Designing a minibinder against an archaeal hydrogenase maturation protease

The target was a hydrogenase maturation protease from Archaea, with this sequence: MRVVVLGIGNILLRDEGVGVRVVEELRKLELPDYVEVYDGATLGIALLNLLSDSDKAVIVDAVFGGGKPGDIYRFSLYEILDTPLKNLISAHDIDFVTAFKMGKDLLNLPQNIVVVGIEPKTIEEGMELSDEVKKAIPKAIEIILEEIRGL

The starting binder had this sequence: MSKMELMREKALELMDEYGMEEDDQEKFLDALDEFGEQIDELAEEEGDEVYDEFEEKLDLQEEFVERQGASGPRGVFFDVAFSAIKEFLRNN

A model of the two together, with the target as the first chain:
């Protein structure tokens, strides 16, 4: 059993780094031995090397769901693969989605991949999360822990 | 030859060398076409800097995979993907 949690985003672009910030906090917790937590940064295609041979993955990222800043979304990656996604996820995740489509039948990728998305407020140069997005982190962690333990 | 055609040609060259199944080759090419269309659309909205930005990201991704190691089917996958996408990004 191997569960992989990936935080994705660019920490130099304020709220775009929220996925990485969430997994930084998650690592401070005591987690089951079967859980691996990674800072995936913006490594796009290369992230498939981390996902390969896992039984489940949880991806944490900024997601534009049309809600309020700090809103949290929870959905399967497979639900969105065949949908035009340019307004739902960061445009800079195009290479990851492309690679996943190329690799899903060639590589041993998990069939259970959950995205935990956080609605951003501010994307610009800077290291600081907006207050609304920062306040969402504890709830995002609760959801991730549910996914890790619910298998 | 267009950047899309260069990308497809590089992918086909490598996939033939590796002996990839025809159905898998078609899936690779379909995804690469989609990538090219999405990047071109992004560049129309944000400017041609997008091609350079993705190329810089790709170089970092290659370094990451090299350090972790990837062999067998994973090694083939990354070699085809990185090589083909570089052809697209560099020819703008």
């Amino acid at each position: 059993m191997r569960v992989v949690v990936l935080g994705i985003g660019n920490i130099l672009l304020r709220d775009e780094g929220v996925g990485v910030r969430v997994v930084e906090e998650l690592r401070k917790l005591e987690l089951p031995d079967y859980v691996e937590v990674y800072d995936g940064a913006t490594l796009g295609i290369a992230l498939l090397n981390l996902l390969s041979d896992s039984d489940k993955a949880v991806i944490v990222d900024a997601v534009f769901g049309g809600g309020k800043p700090g809103d949290i979304y929870r959905f399967s990656l497979y639900e969105i693969l065949d949908t035009p996604l340019k307004n739902l996820i960061s445009a800079h995740d195009i290479d990851f989605v492309t690679a996943f489509k190329m690799g899903k039948d060639l590589l041993n990728l998990p069939q259970n991949i959950v995205v935990v998305g956080i609605e951003p407020k501010t994307i610009e140069e800077g290291m600081e999360l907006s207050d609304e997005v920062k306040k969402a982190i504890p709830k995002a962690i609760e959801i991730i822990l549910e996914e890790i333990r619910g298998l | 030859m267009s950047k899309m055609e260069l990308m497809r040609e590089k992918a086909l060259e490598l996939m033939d060398e590796y002996g990839m199944e025809e159905d898998d080759q078609e899936k690779f090419l379909d995804a690469l076409d989609e990538f090219g269309e999405q990047i071109d659309e992004l560049a129309e909205e944000e400017g041609d800097e997008v091609y350079d930005e993705f190329e810089e990201k790709l170089d970092l991704q290659e370094e990451f995979v090299e350090r972790q190691g990837a062999s067998g089917p994973r090694g083939v996958f990354f070699d085809v993907a990185f090589s083909a996408i570089k052809e697209f990004l560099r020819n703008n």

All structures and outcomes here were computed rather than measured, so every statement about binding is a prediction from a modeled interface.

The first trial was Gln61→Ser, in the binder's third helix. The glutamine lay against the target's Leu43, Gly44 and Ala46 and hydrogen-bonded to its Asp95 and the backbone of Ile45. Computed binding was essentially unchanged, and the starting design remained the running best. Serine gave up the bond to Asp95 but bonded to the target backbone at Leu43 and Ala46, which probably made up for its shorter reach.

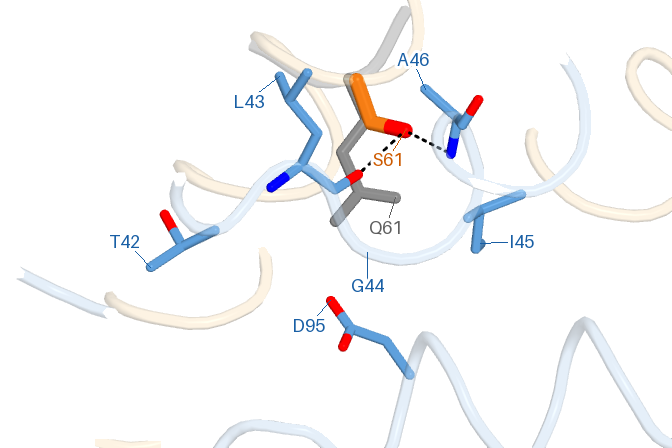
Gln61→Ser near target Leu43 to Ala46 and Asp95, with the old side chain in gray, the new one in orange and target residues in blue. These views use one predicted model apiece and draw its polar contacts as dashes; the text goes by what most predictions agree on, which may be fewer bonds.

Trial 2 combined Asp24→Ser, Phe28→Arg and Gly69→Met. In the binder's second helix, Asp24 touched target Leu106, and Phe28 touched both Leu106 and Met102. Gly69, in a loop, made a backbone hydrogen bond to target Asn49. The variant was expected to be a much weaker binder and was dropped. It could not be placed reliably on the target, so there were no new contacts to interpret. Putting a charge against a greasy patch could have been costly, as could losing a flexible loop glycine, but the effects could not be separated.

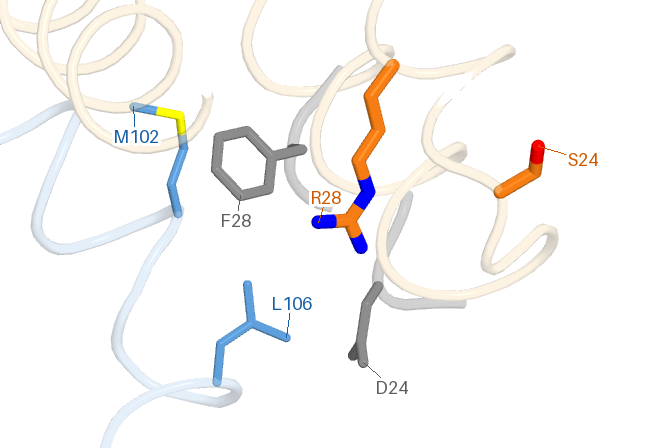
Phe28→Arg and Asp24→Ser, laid onto the earlier design's pose beside target Met102 and Leu106.

Trial 3 made the mutation Phe35→Trp in the second helix, where the phenylalanine rested on target Ile94, Asp95 and Thr98. This was predicted to strengthen binding, and the variant became the running best. Tryptophan kept Thr98, reached Met102 and hydrogen-bonded to Asp95. Its ring offers both a broad nonpolar face and an NH donor, which likely suited a spot where a carboxylate borders hydrophobic surface. The gain came despite losses elsewhere, including the salt bridge from binder Lys27 to target Asp105.

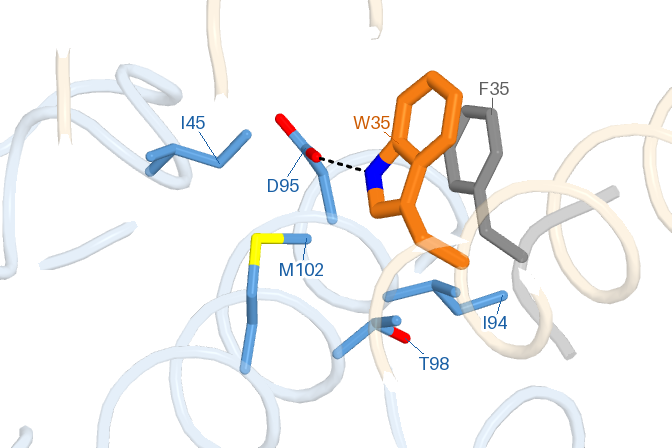
Phe35→Trp with target Ile94, Asp95, Thr98 and Met102.

Trial 4 tested Phe78→Tyr in the fourth helix, at a ring that sat against target Ile45, Leu48 and Asn49. Computed binding went down, and phenylalanine was kept. Tyrosine made hydrogen bonds to the target backbone at Ile45, Ala46 and Asn49, but lost Leu48, and binder Gln61 lost its own bond to the Ala46 backbone. The new bonds apparently did not repay the cost of burying a hydroxyl and disturbing the packing.

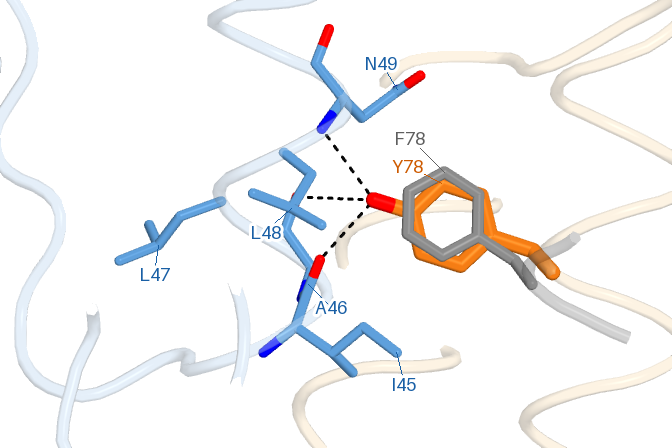
Phe78→Tyr against the target stretch from Ile45 to Asn49.

Trial 5 brought together Glu34→Gly, Gln61→Glu and Phe77→Leu. Glu34 formed a salt bridge with target Lys101, Gln61 lay along the target's Leu43 to Ala46, and Phe77, in the fourth helix, fitted among target Leu48, Met102, Gly103, Leu106 and Leu107. The set was expected to reduce affinity sharply and was discarded. Glycine lost the salt bridge, glutamate brought a negative charge close to target Asp95, and leucine held on only to Leu106 and Leu107. Each was a plausible liability, and any or all could have been responsible.

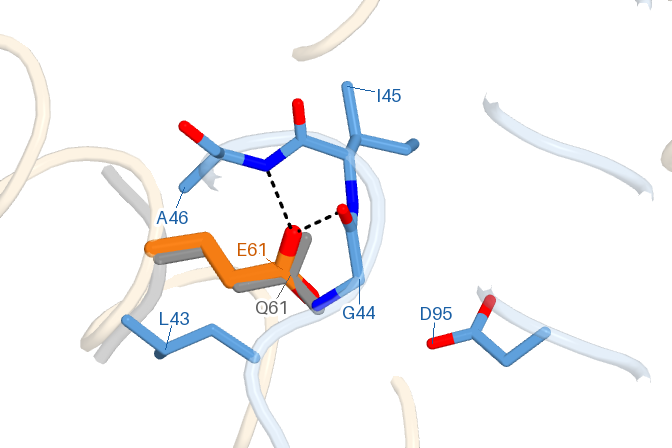
Gln61→Glu beside target Leu43 to Ala46 and Asp95.

In trial 6 the mutations were Asp24→Ala, Ala31→Gly and Lys57→Arg. Asp24 touched target Leu106, and Ala31, further along the same helix, touched Met102. Lys57, in the third helix, contacted target Thr42 and paired with Asp95. This variant was expected to be a stronger binder, and all three mutations entered the running best. Arginine kept the Asp95 salt bridge while lying against target His92 and bonding to its backbone. Ala24 had no persistent contact, and Gly31 only grazed target Thr98, Lys101 and Met102. Arginine's extra donors may have helped, as may trimming the second helix or removing an acid near target Asp105, but this trial could not apportion the credit.

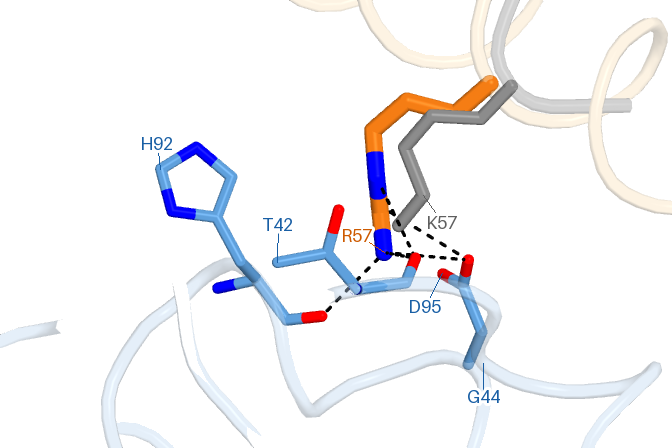
Lys57→Arg with target Thr42, Gly44, His92 and Asp95.

Trial 7 changed Lys27→Ser in the second helix. The lysine lay against target Asp105 and had by now regained its salt bridge to it. Computed binding went up, making this the running best. Serine hydrogen-bonded to Asp105 and also touched target Lys104, while binder Ala24 came into contact with Asp105. An exposed salt bridge is often worth little, and the shorter side chain probably let the helix settle closer to the target.

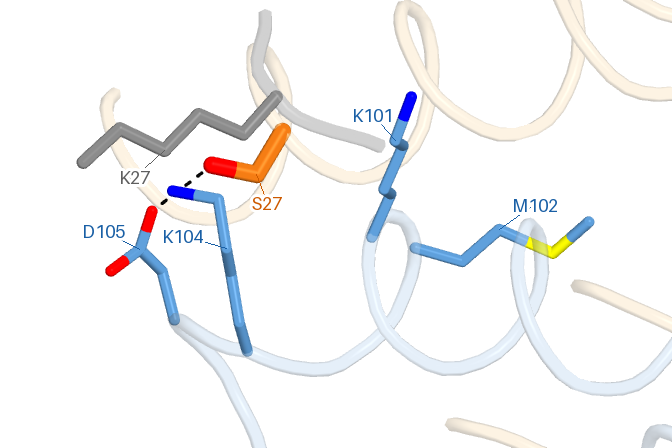
Lys27→Ser near target Lys101, Met102, Lys104 and Asp105.

Trial 8 was Gly31→Ala, restoring the original residue where glycine only brushed target Thr98, Lys101 and Met102. The mutation was predicted to weaken binding greatly, so glycine stayed. Alanine pressed on Lys101 and Met102, while binder Ala24 and Ser27 lost their packing against target Asp105, and binder Pro73 lost target Leu106. Alanine is normally the better helix former, and earlier designs had accommodated it. With small residues now at 24 and 27, however, its methyl group seems to have acted as a wedge against a closer fit.

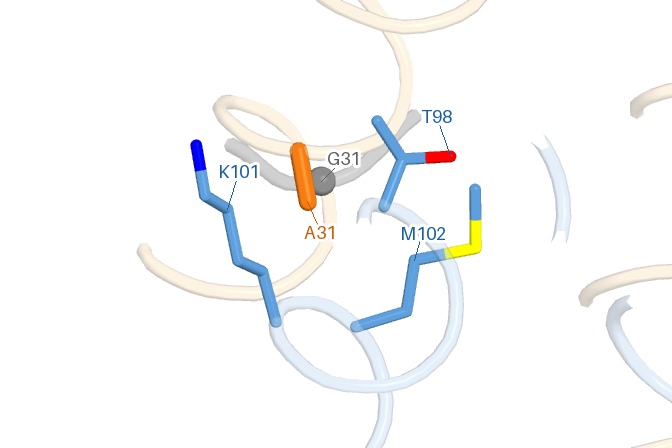
Gly31→Ala facing target Thr98, Lys101 and Met102.

Trial 9 reversed a charge with Glu41→Lys, at a second-helix residue that formed a salt bridge with target Lys86. Computed binding held about level, and the running best was retained. The lysine made no lasting contact with the target. Presumably it could turn toward solvent, and the original pairing with a target loop had contributed little.

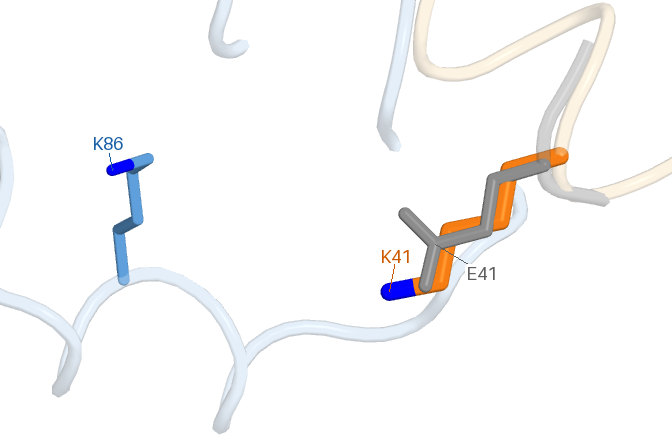
Glu41→Lys near target Lys86.

Trial 10 combined Gln38→Tyr, Gln61→Met and Phe77→Val. Gln38, in the second helix, touched target Ile94. Gln61 hydrogen-bonded to target Asp95 and the backbone of Ile45 and Ala46, and Phe77 filled the hydrophobic site between target Ile45 and Leu107. The result was expected to be a far weaker binder and was not kept. Tyrosine added packing and a backbone hydrogen bond at target Ala91, but methionine made none of glutamine's bonds, and valine reached only Leu106 and Leu107. As in trial 5, a smaller residue at 77 accompanied a large loss, though position 61 changed both times too.

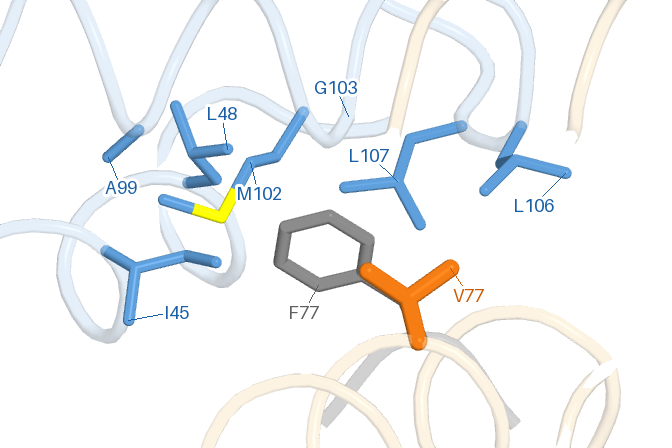
Phe77→Val among target Ile45, Leu48, Met102, Gly103, Leu106 and Leu107.

Trial 11 tested Phe82→Arg in the fourth helix, where the ring covered target Ile45. This was expected to reduce affinity, and phenylalanine stayed. Arginine found no stable contact, and hydrogen bonds were lost elsewhere, from binder Gln61 to target Asp95 and from binder Gln68 and Gly69 to target Asn49. A charged side chain was probably a poor cover for isoleucine, and the ring may also have steadied the surrounding interface.

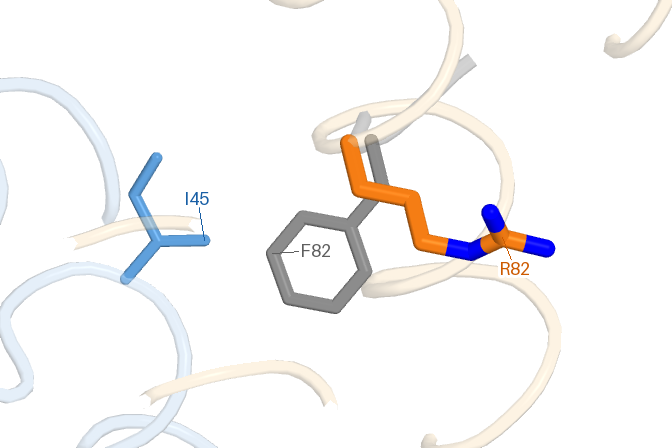
Phe82→Arg beside target Ile45.

In trial 12, Leu60→Gln replaced a third-helix residue that only skimmed target Leu43. The mutation was predicted to leave binding much as it was and was not adopted. Glutamine made the same glancing contact, suggesting that the position was too peripheral for polarity to matter much.

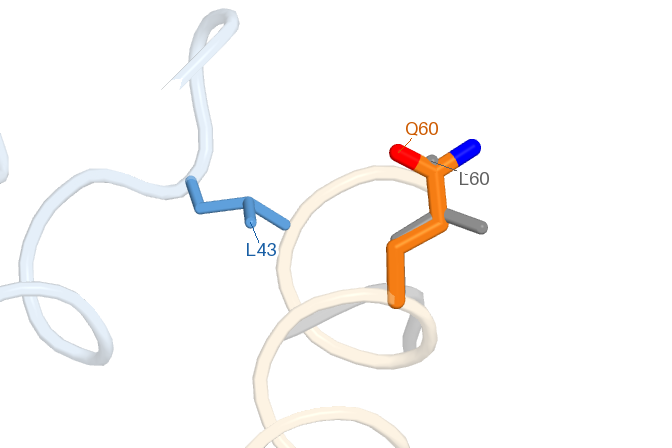
Leu60→Gln near target Leu43.

Trial 13 joined Phe28→Trp, Glu41→Gln and Leu60→Phe. Phe28 rested on target Met102, Glu41 paired with target Lys86, and Leu60 lay at the fringe of target Leu43. Computed binding went down steeply, and the running best stood. Tryptophan added contact with target Leu106, Gln41 lost the salt bridge, and Phe60 remained marginal. Meanwhile, binder Ala24 and Ser27 both came away from target Asp105. Since other substitutions at 41 and 60 had been neutral, bulk at 28 was the likeliest cause, though it was not tested alone.

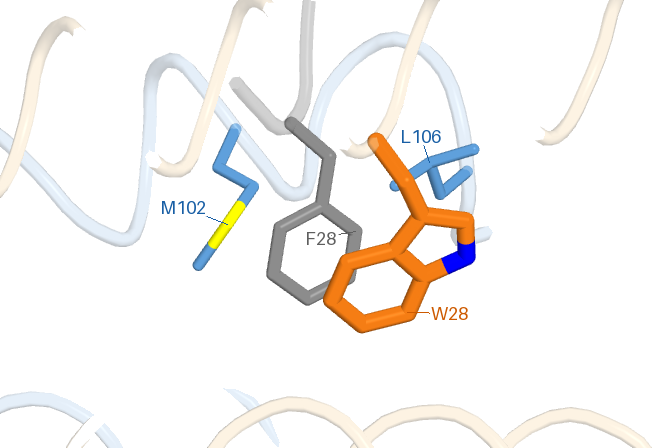
Phe28→Trp with target Met102 and Leu106.

Trial 14 comprised Ala24→Leu, Ser27→Lys and Phe64→Tyr. Ala24 touched target Asp105 and Leu106, Ser27 hydrogen-bonded to Asp105, and Phe64, in the third helix, lay on target Leu43, Ala46 and Leu50. Together they were predicted to weaken binding severely, and none was carried forward. Leucine lost Leu106, lysine restored the Asp105 salt bridge, tyrosine lost Ala46, and binder Trp35 no longer bonded to target Asp95. Undoing the mutation from trial 7 probably contributed, but the larger residue at 24 and the hydroxyl at 64 may have added to the loss.

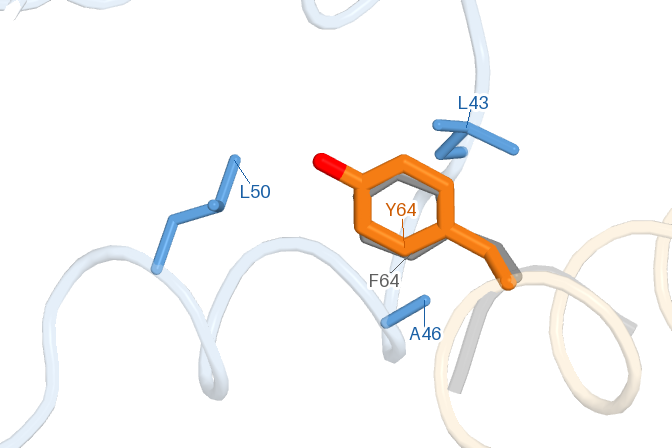
Phe64→Tyr against target Leu43, Ala46 and Leu50.

Trial 15 made the mutation Leu60→Val, again at the residue just within reach of target Leu43. Computed binding hardly moved, and leucine was retained. Valine also made only faint contact, consistent with a position that added little to the interface.

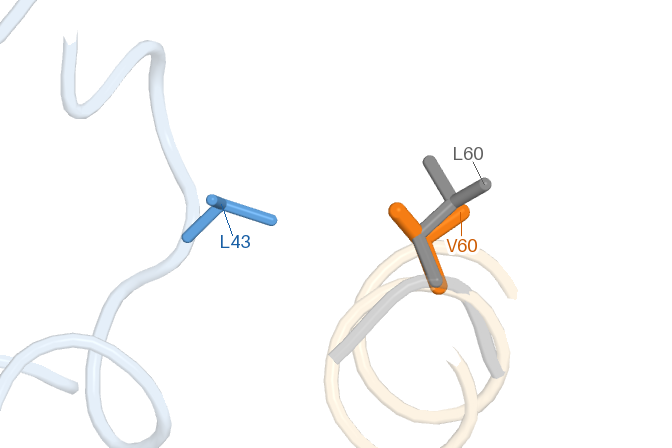
Leu60→Val near target Leu43.

The best design overall was the one from trial 7, carrying Asp24→Ala, Lys27→Ser, Ala31→Gly, Phe35→Trp and Lys57→Arg. It was expected to be a much stronger binder than the start, and its interface was modeled with confidence.

Its sequence was: MSKMELMREKALELMDEYGMEEDAQESFLDGLDEWGEQIDELAEEEGDEVYDEFEERLDLQEEFVERQGASGPRGVFFDVAFSAIKEFLRNN

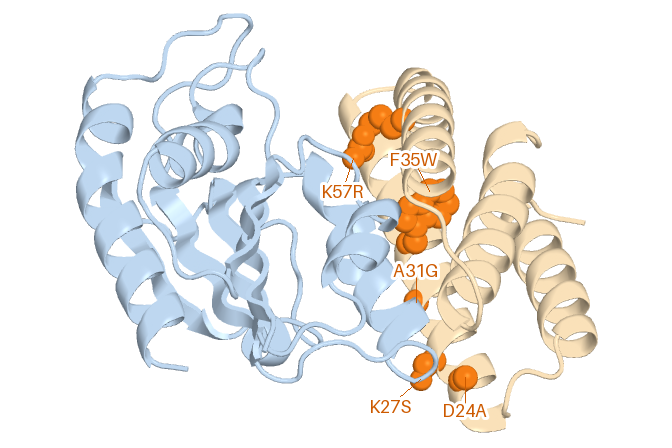
The whole final complex, with the target in pale blue, the binder in pale orange and side chains that differ from the start as orange spheres.

The predictions favored a binder that covered the target's hydrophobic surface around Ile45, Leu48, Met102 and Leu106 with aromatic rings. Phenylalanine was preferred to tyrosine at binder position 78 and to arginine at 82. Keeping it at 28, 64 and 77 also looked prudent, though that evidence came only from combined mutations. Around target Asp95, the favored design supplied hydrogen-bond donors from Trp35, Arg57 and Gln61, with serine an acceptable substitute at 61 in the starting design. Binder Gln68, Gly69 and Arg74 bonded to target Asn49.

Facing the target stretch from Lys101 to Leu106, the predictions favored small residues: glycine at binder position 31, serine at 27 and, less certainly, alanine at 24. Positions 41 and 60 tolerated the single changes tried. The things to avoid were added bulk at that close-fitting edge, polar groups on the hydrophobic patch, and probably a smaller side chain at 77 or an acid beside target Asp95. An extra hydrogen bond or salt bridge did not raise computed binding when it came at the expense of fit.